# Design review: a minibinder for a clostridial Mor transcription activator domain protein

The target is a Mor transcription activator domain protein from Clostridia.

Target sequence: MDNIKIQDLQGEQRQIAETIGLEAYLKLVKIYGGTNIYIAKIDKLLSIKRDEEIVKRFNGYNFKSLANQYRLSERAVREIINRENSRILNQQLSFFDDS

Starting binder sequence: MTIEEFRKEFKEIFKEGDPEEKFRLLKQLNADALQAYQQLKKAGKVTPKDDRQYSQLFILIWAESEKAKKAIAQ

All structures and outcomes here are computed rather than measured, with each effect drawn from a comparison of predicted interfaces.

## Step 1: Phe10→Tyr/Phe58→Asp

The binder's Phe10, in helix 1, rests against target Phe95 and Phe96, while its Phe58, in helix 3, meets the target's own Phe58 and Asn59. Replacing both pushes predicted binding downward, and the starting design remains the incumbent.

The variant has no reliable bound structure. Both replacements add polarity to aromatic contacts, but their effects cannot be separated here.

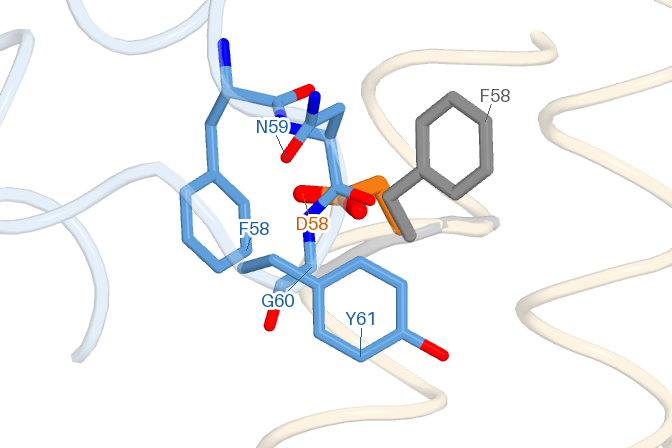
Phe58→Asp overlaid on the earlier design's pose near target Phe58, Asn59, Gly60 and Tyr61, with the old side chain gray, the new one orange and target residues blue. Here and below, any dashes link polar atoms that lie close in one sampled model; the text counts only contacts that most of the models share.

## Step 2: Trp62→Tyr/Ala63→Gly

In binder helix 3, Trp62 spans target Phe58, Phe63, Arg78, Ile81 and Asn82, and Ala63 touches target Asn85. The binder bearing both replacements is predicted to engage the target more tightly, and it becomes the incumbent.

Tyr62 keeps the hydrophobic partners, Phe58, Phe63 and Ile81, while Gly63 only grazes Asn85. Smaller side chains may let the helix settle more comfortably, though neither replacement can be credited alone.

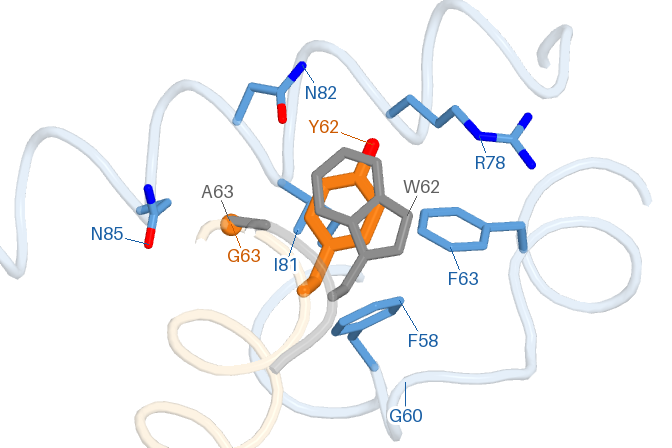
Trp62→Tyr/Ala63→Gly among target Phe58, Phe63, Arg78, Ile81, Asn82 and Asn85.

## Step 3: Asn30→Met

Asn30, in binder helix 2, hydrogen-bonds to the backbone of target Asn59 and lies against target Tyr61. With methionine there, predicted binding deteriorates, so Asn30 stays.

Met30 touches target Gly60 and Tyr61 but cannot make the same hydrogen bond, and the backbone bond from binder Ala31 to Tyr61 also disappears. New hydrogen bonds from binder Ile59 and Tyr62 to target Asn85 and Arg78, respectively, apparently do not compensate for the weaker hold on this loop.

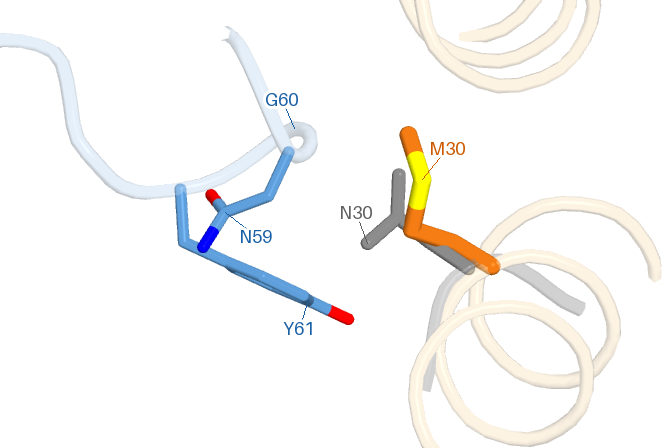
Asn30→Met beside target Asn59, Gly60 and Tyr61.

## Step 4: Gly63→Tyr

The binder's Gly63 makes only glancing contact with target Asn85. Modeling suggests that, upon Gly63→Tyr, the binder loses a great deal of affinity, and the replacement is dropped.

No dependable pose emerges. A large ring probably finds too little room between helix 3 and the target helix carrying Asn85.

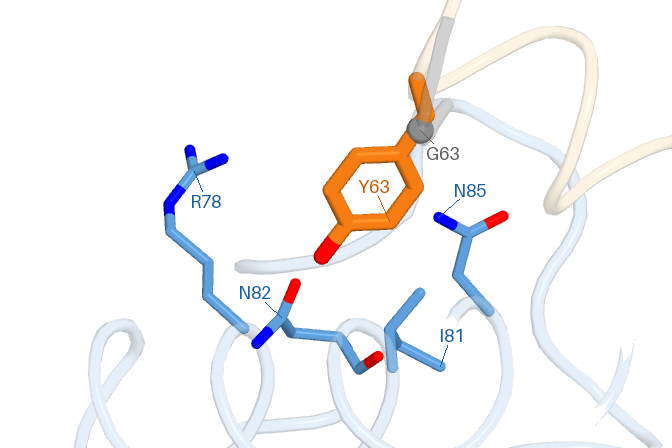
Gly63→Tyr near target Arg78, Ile81, Asn82 and Asn85.

## Step 5: Glu12→Val/Phe58→Gln

Glu12, in binder helix 1, has no lasting target contact, whereas binder Phe58 lies against target Phe58 and Asn59. The pair pushes predicted binding downward and is discarded.

Val12 stays off the interface. Gln58 reaches Asn59 but loses the target's phenylalanine, and binder Ala31 loses its bond to target Tyr61, although binder Tyr62 gains one to target Arg78. The missing ring contact is the likelier cause, but it is not isolated.

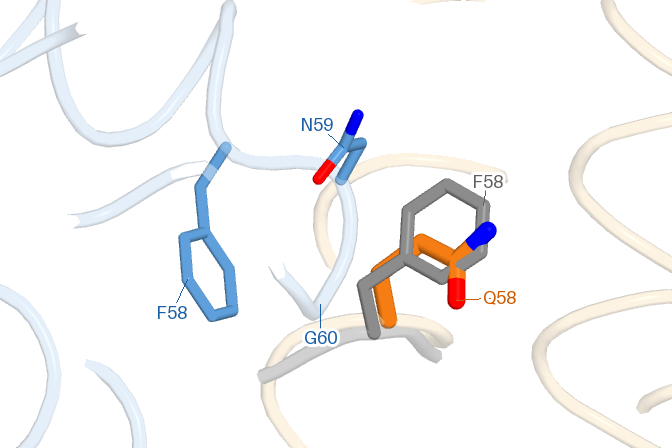
Phe58→Gln beside target Phe58, Asn59 and Gly60.

## Step 6: Leu34→Met/Ile59→Val/Leu60→Glu/Tyr62→Trp

Binder Leu34, in helix 2, touches target Asn59 and Tyr61. In helix 3, Ile59 contacts target Val55, Phe58, Ile81, Glu84, Asn85 and Ile88; Leu60 contacts Ile88, Leu89 and Phe95; and Tyr62 contacts Phe58, Phe63 and Ile81. The binder bearing all four replacements is predicted to engage the target far less tightly, and the incumbent stands.

Its placement is uncertain. Putting a carboxylate among Leu60's hydrophobic partners is an obvious suspect, but any of the four could contribute.

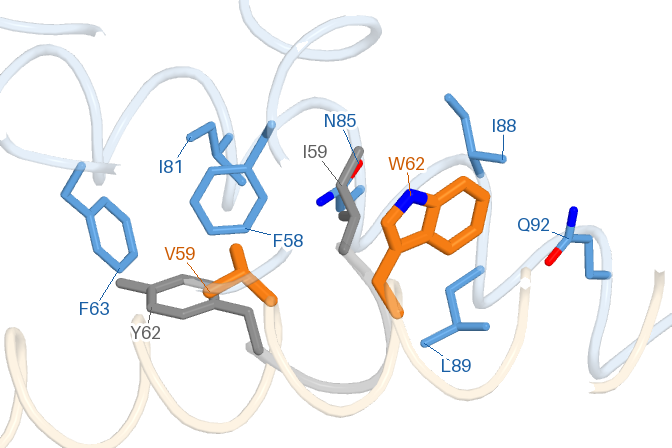
Ile59→Val and Tyr62→Trp with target Phe58, Phe63, Ile81, Asn85, Ile88 and Leu89.

## Step 7: Gly63→His

Histidine replaces the binder glycine that skims target Asn85. Predicted binding deteriorates versus the incumbent, and Gly63 stays.

His63 does lie against Asn85, and binder Tyr62 gains a hydrogen bond to target Arg78. However, binder Leu60 loses target Leu89, binder Ala31 loses its bond to target Tyr61, and binder Glu4 comes near the like-charged target Asp98. As with tyrosine, bulk here probably disturbs how the binder sits.

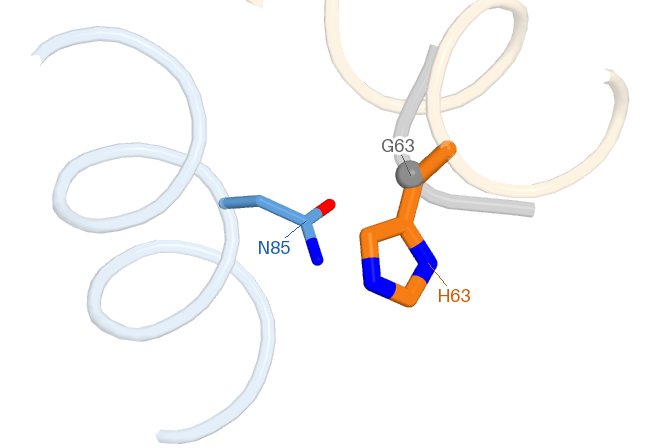
Gly63→His next to target Asn85.

## Step 8: Tyr62→Glu

The binder's Tyr62 sits against target Phe58, Phe63 and Ile81. Modeling suggests that, upon Tyr62→Glu, the binder gains affinity, making this the new incumbent.

Glu62 still touches both phenylalanines and forms a salt bridge with target Arg78. That charge pairing plausibly outweighs the lost contact with Ile81 and another between binder Ile59 and target Phe58.

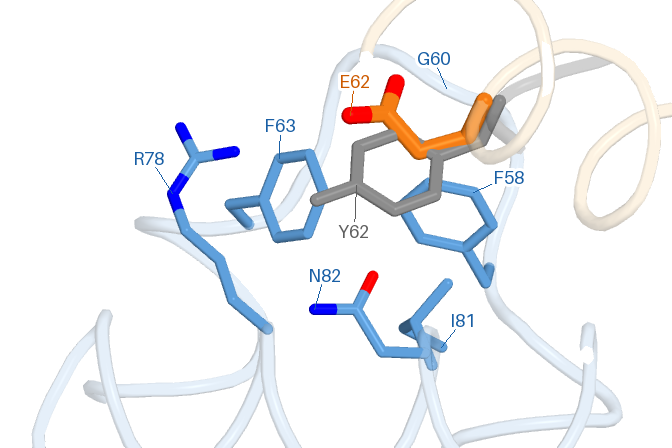
Tyr62→Glu among target Phe58, Phe63, Arg78, Ile81 and Asn82.

## Step 9: Ala31→Val/Ser55→Ala/Gln56→Glu/Leu60→Met

Binder Ala31 bonds through its backbone to target Tyr61. In helix 3, Ser55 hydrogen-bonds to the backbone of target Val55, Gln56 leans on target Ile88, and Leu60 meets target Ile88, Leu89 and Phe95. Together the replacements push predicted binding sharply downward, and none is kept.

The complex cannot be modeled with confidence. Removing the serine hydroxyl, adding charge beside Ile88 or reshaping the other two side chains could each be responsible.

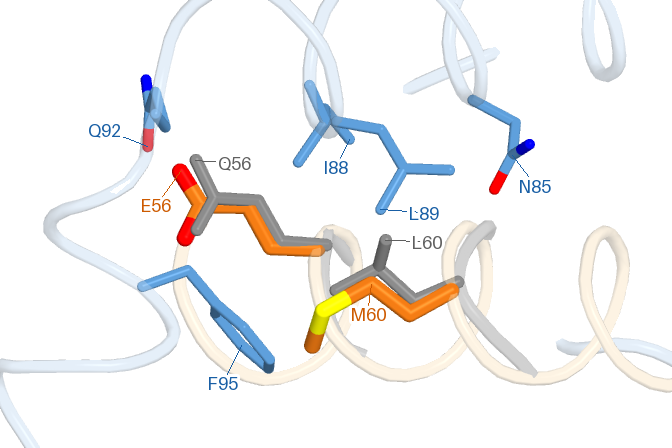
Leu60→Met and Gln56→Glu overlaid on the earlier design's pose, near target Asn85, Ile88, Leu89, Gln92 and Phe95.

## Step 10: Glu4→Gln/Phe23→Leu/Tyr37→Gln/Glu62→Tyr

Binder Glu4, in helix 1, and Phe23 and Tyr37, in helix 2, make no persistent target contact, while Glu62 touches target Phe58 and Phe63 and pairs with Arg78. The binder bearing these replacements is predicted to engage the target more tightly, and it takes over as incumbent.

Tyr62 gives up the salt bridge and regains Ile81. Gln4 brushes target Ser99, Leu23 and Gln37 stay off the interface, and binder Ser55 shifts its hydrogen bond to the backbone of target Lys56.

Since glutamate outperforms tyrosine in step 8, the gain probably comes from the other three replacements, which are all that separates this design from that of step 2. Removing a negative charge near the target's acidic tail may help, but the contacts do not settle it.

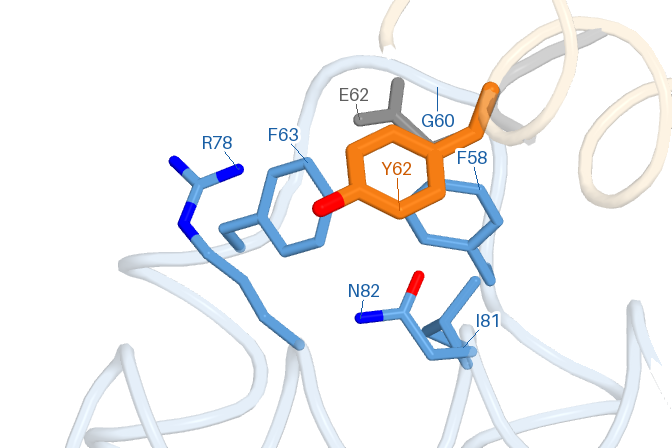
Glu62→Tyr among target Phe58, Phe63, Arg78, Ile81 and Asn82.

## Step 11: Glu21→Lys

Glu21, in binder helix 2, has no regular partner on the target. With its charge reversed, predicted binding holds roughly steady, and the incumbent is unchanged.

Lys21 finds no partner either, which likely explains the indifference.

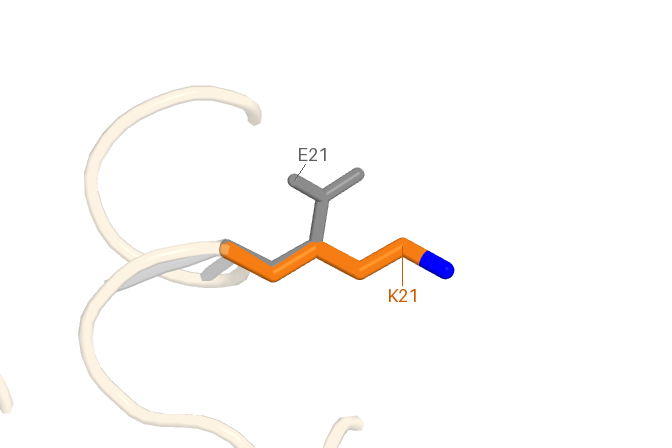
Glu21→Lys, with no target residue near enough to draw.

## Step 12: Arg7→Lys/Glu12→Gln/Gly17→Ser/Lys27→Glu

Arg7, in binder helix 1, hydrogen-bonds to the backbones of target Ser94 and Phe95 and rests against Phe95. Binder Glu12 and the loop residue Gly17 are off the interface, and Lys27, in helix 2, grazes target Tyr61. Modeling suggests that the binder retains about the same affinity with all four replaced, so they are not adopted.

Lys7 keeps both interactions with Phe95 but loses Ser94. The other three positions remain peripheral, so little of importance seems to change.

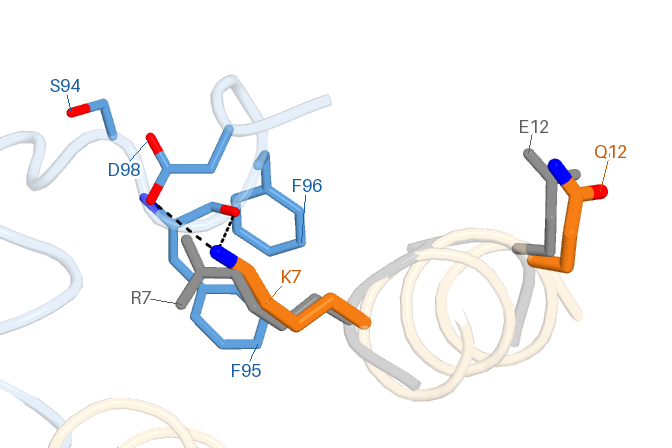
Arg7→Lys and Glu12→Gln with target Ser94, Phe95, Phe96 and Asp98.

## Step 13: Phe58→Asp

Aspartate now replaces binder Phe58 alone, at its contact with target Phe58 and Asn59. This pushes predicted binding steeply downward, and the phenylalanine stays.

No trustworthy bound arrangement is found. A short, charged side chain is probably costly to bury against the target's ring, which could also account for step 1.

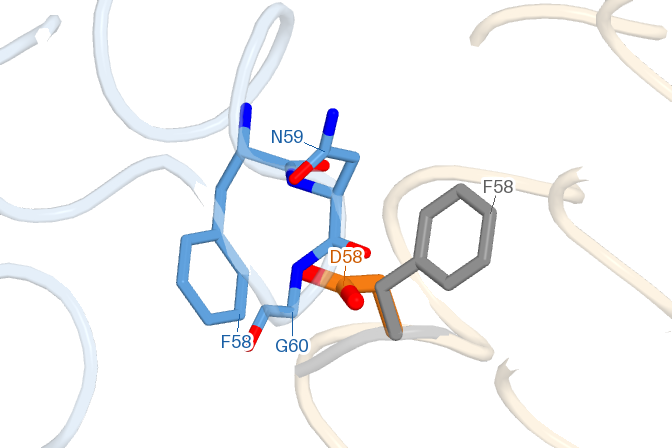
Phe58→Asp overlaid on the earlier design's pose, beside target Phe58, Asn59 and Gly60.

## Step 14: Lys42→Ala

Lys42, in binder helix 2, makes no sustained contact with the target. The binder bearing alanine there is expected to engage about as tightly as the incumbent, which stays.

Ala42 is likewise out of contact, so the lysine seems dispensable for the interface.

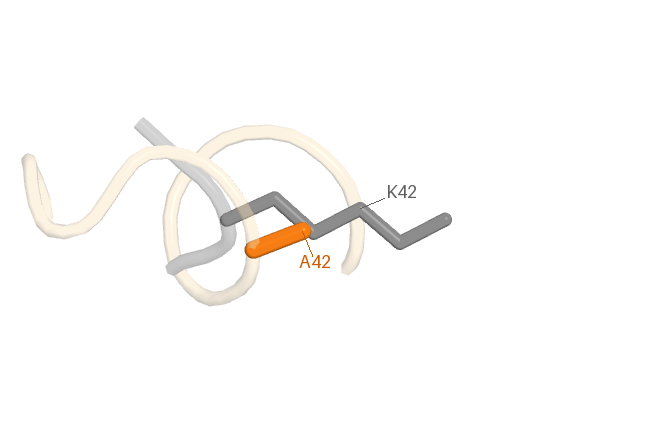
Lys42→Ala, with no target residue within drawing range.

## Step 15: Arg52→Lys

Arg52 lies in binder helix 3 without a consistent target partner. With lysine, predicted binding holds about level, and Arg52 is kept.

The replacement preserves the charge and creates no contact, leaving little reason for a difference.

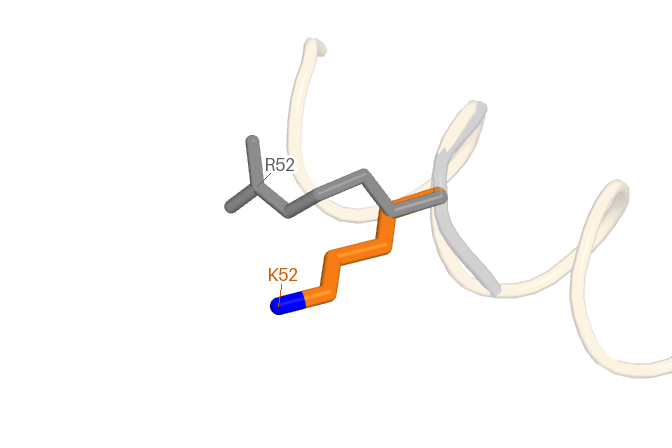
Arg52→Lys, with no target residue close enough to show.

## Step 16: Phe58→Val

Valine replaces the binder ring that meets target Phe58 and Asn59. Modeling suggests that the binder loses affinity, and the incumbent stands.

Val58 touches both residues, but binder Ala31 loses its bond to target Tyr61 and binder Ser55 no longer rests against target Lys56. Taken with aspartate and glutamine, this suggests the site needs a large, flat hydrophobic surface.

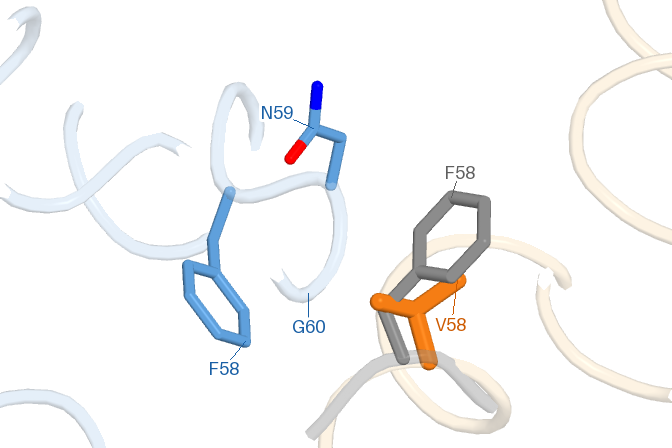
Phe58→Val beside target Phe58, Asn59 and Gly60.

## Step 17: Arg7→Lys

This step changes only binder Arg7, which bonds to the backbones of target Ser94 and Phe95 and lies along the latter. The replacement pushes predicted binding essentially nowhere, so Arg7 remains.

Lys7 still lies along Phe95 but makes neither hydrogen bond. As step 12 also suggests, those bonds appear to add little.

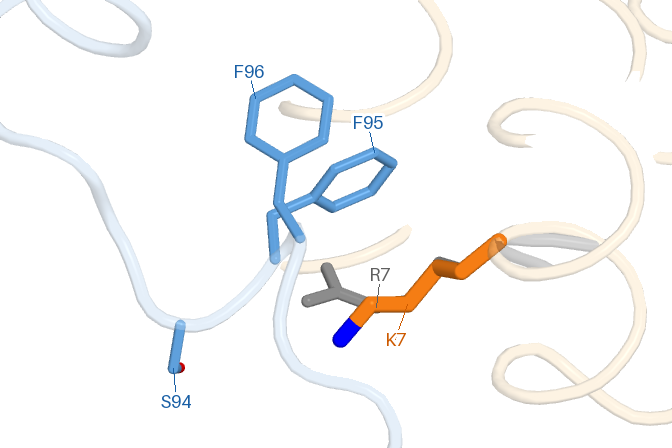
Arg7→Lys near target Ser94, Phe95 and Phe96.

## Step 18: Leu57→Lys

Leu57, in binder helix 3, touches target Phe95. The binder bearing lysine there is predicted to engage the target less tightly, and Leu57 stays.

Lys57 loses that contact, and binder Arg7 and Ala31 lose their hydrogen bonds to target Phe95 and Tyr61, respectively. Among the other shifts, binder Phe6 reaches target Phe95 and binder Tyr62 bonds to target Asn82, without making up the loss. Leucine probably helps complete a hydrophobic seat for Phe95.

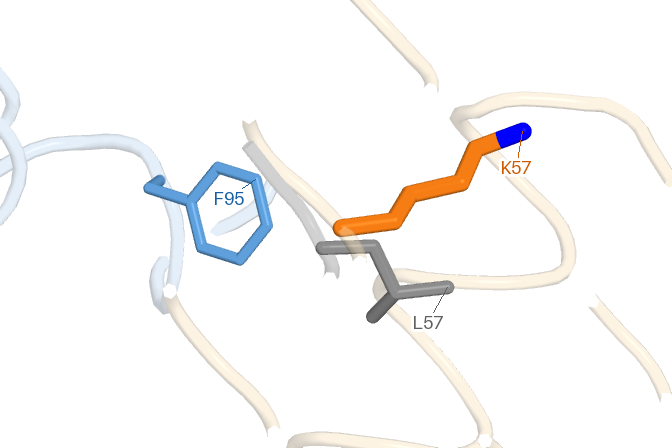
Leu57→Lys beside target Phe95.

## The resulting design

The best design overall comes from step 10 and carries Glu4→Gln/Phe23→Leu/Tyr37→Gln/Trp62→Tyr/Ala63→Gly. It is predicted to bind far better than the starting design, with a confidently modeled interface.

Final binder sequence: MTIQEFRKEFKEIFKEGDPEEKLRLLKQLNADALQAQQQLKKAGKVTPKDDRQYSQLFILIYGESEKAKKAIAQ

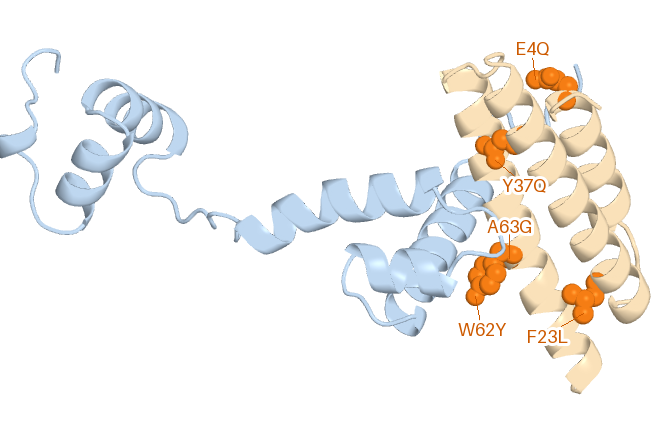
The whole final complex, with the target pale blue, the binder pale orange and side chains that differ from the start as orange spheres.

## What this target wants

The predictions favor a hydrophobic face on binder helix 3. Phe58 is its best-supported residue, since smaller or polar replacements fare worse. Ile59 and Leu60 cover the target helix from Ile81 to Leu89, although they are only tested in groups. Binder position 62 accommodates either tyrosine against target Ile81 or glutamate paired with target Arg78, and glutamate is favored in the one direct comparison. Position 63 should stay small.

At the target's Asn59–Tyr61 loop, the predictions favor binder Asn30 as a hydrogen-bonding partner, with Leu34 alongside. The bond from binder Ala31 to target Tyr61 disappears in several weaker variants, making it worth watching even though its own contribution is untested.

At the target's tail, Phe95 and Phe96 are held by binder Phe10, Leu57, Leu60 and the long side chains at positions 7 and 11. Binder Lys11 also pairs with target Asp98, and position 7 accepts arginine or lysine.

Binder positions 21, 42 and 52 tolerate the replacements tried. The predictions argue against charge at binder position 57, aspartate or valine at 58, bulky rings at 63, and giving up the hydrogen bond at 30.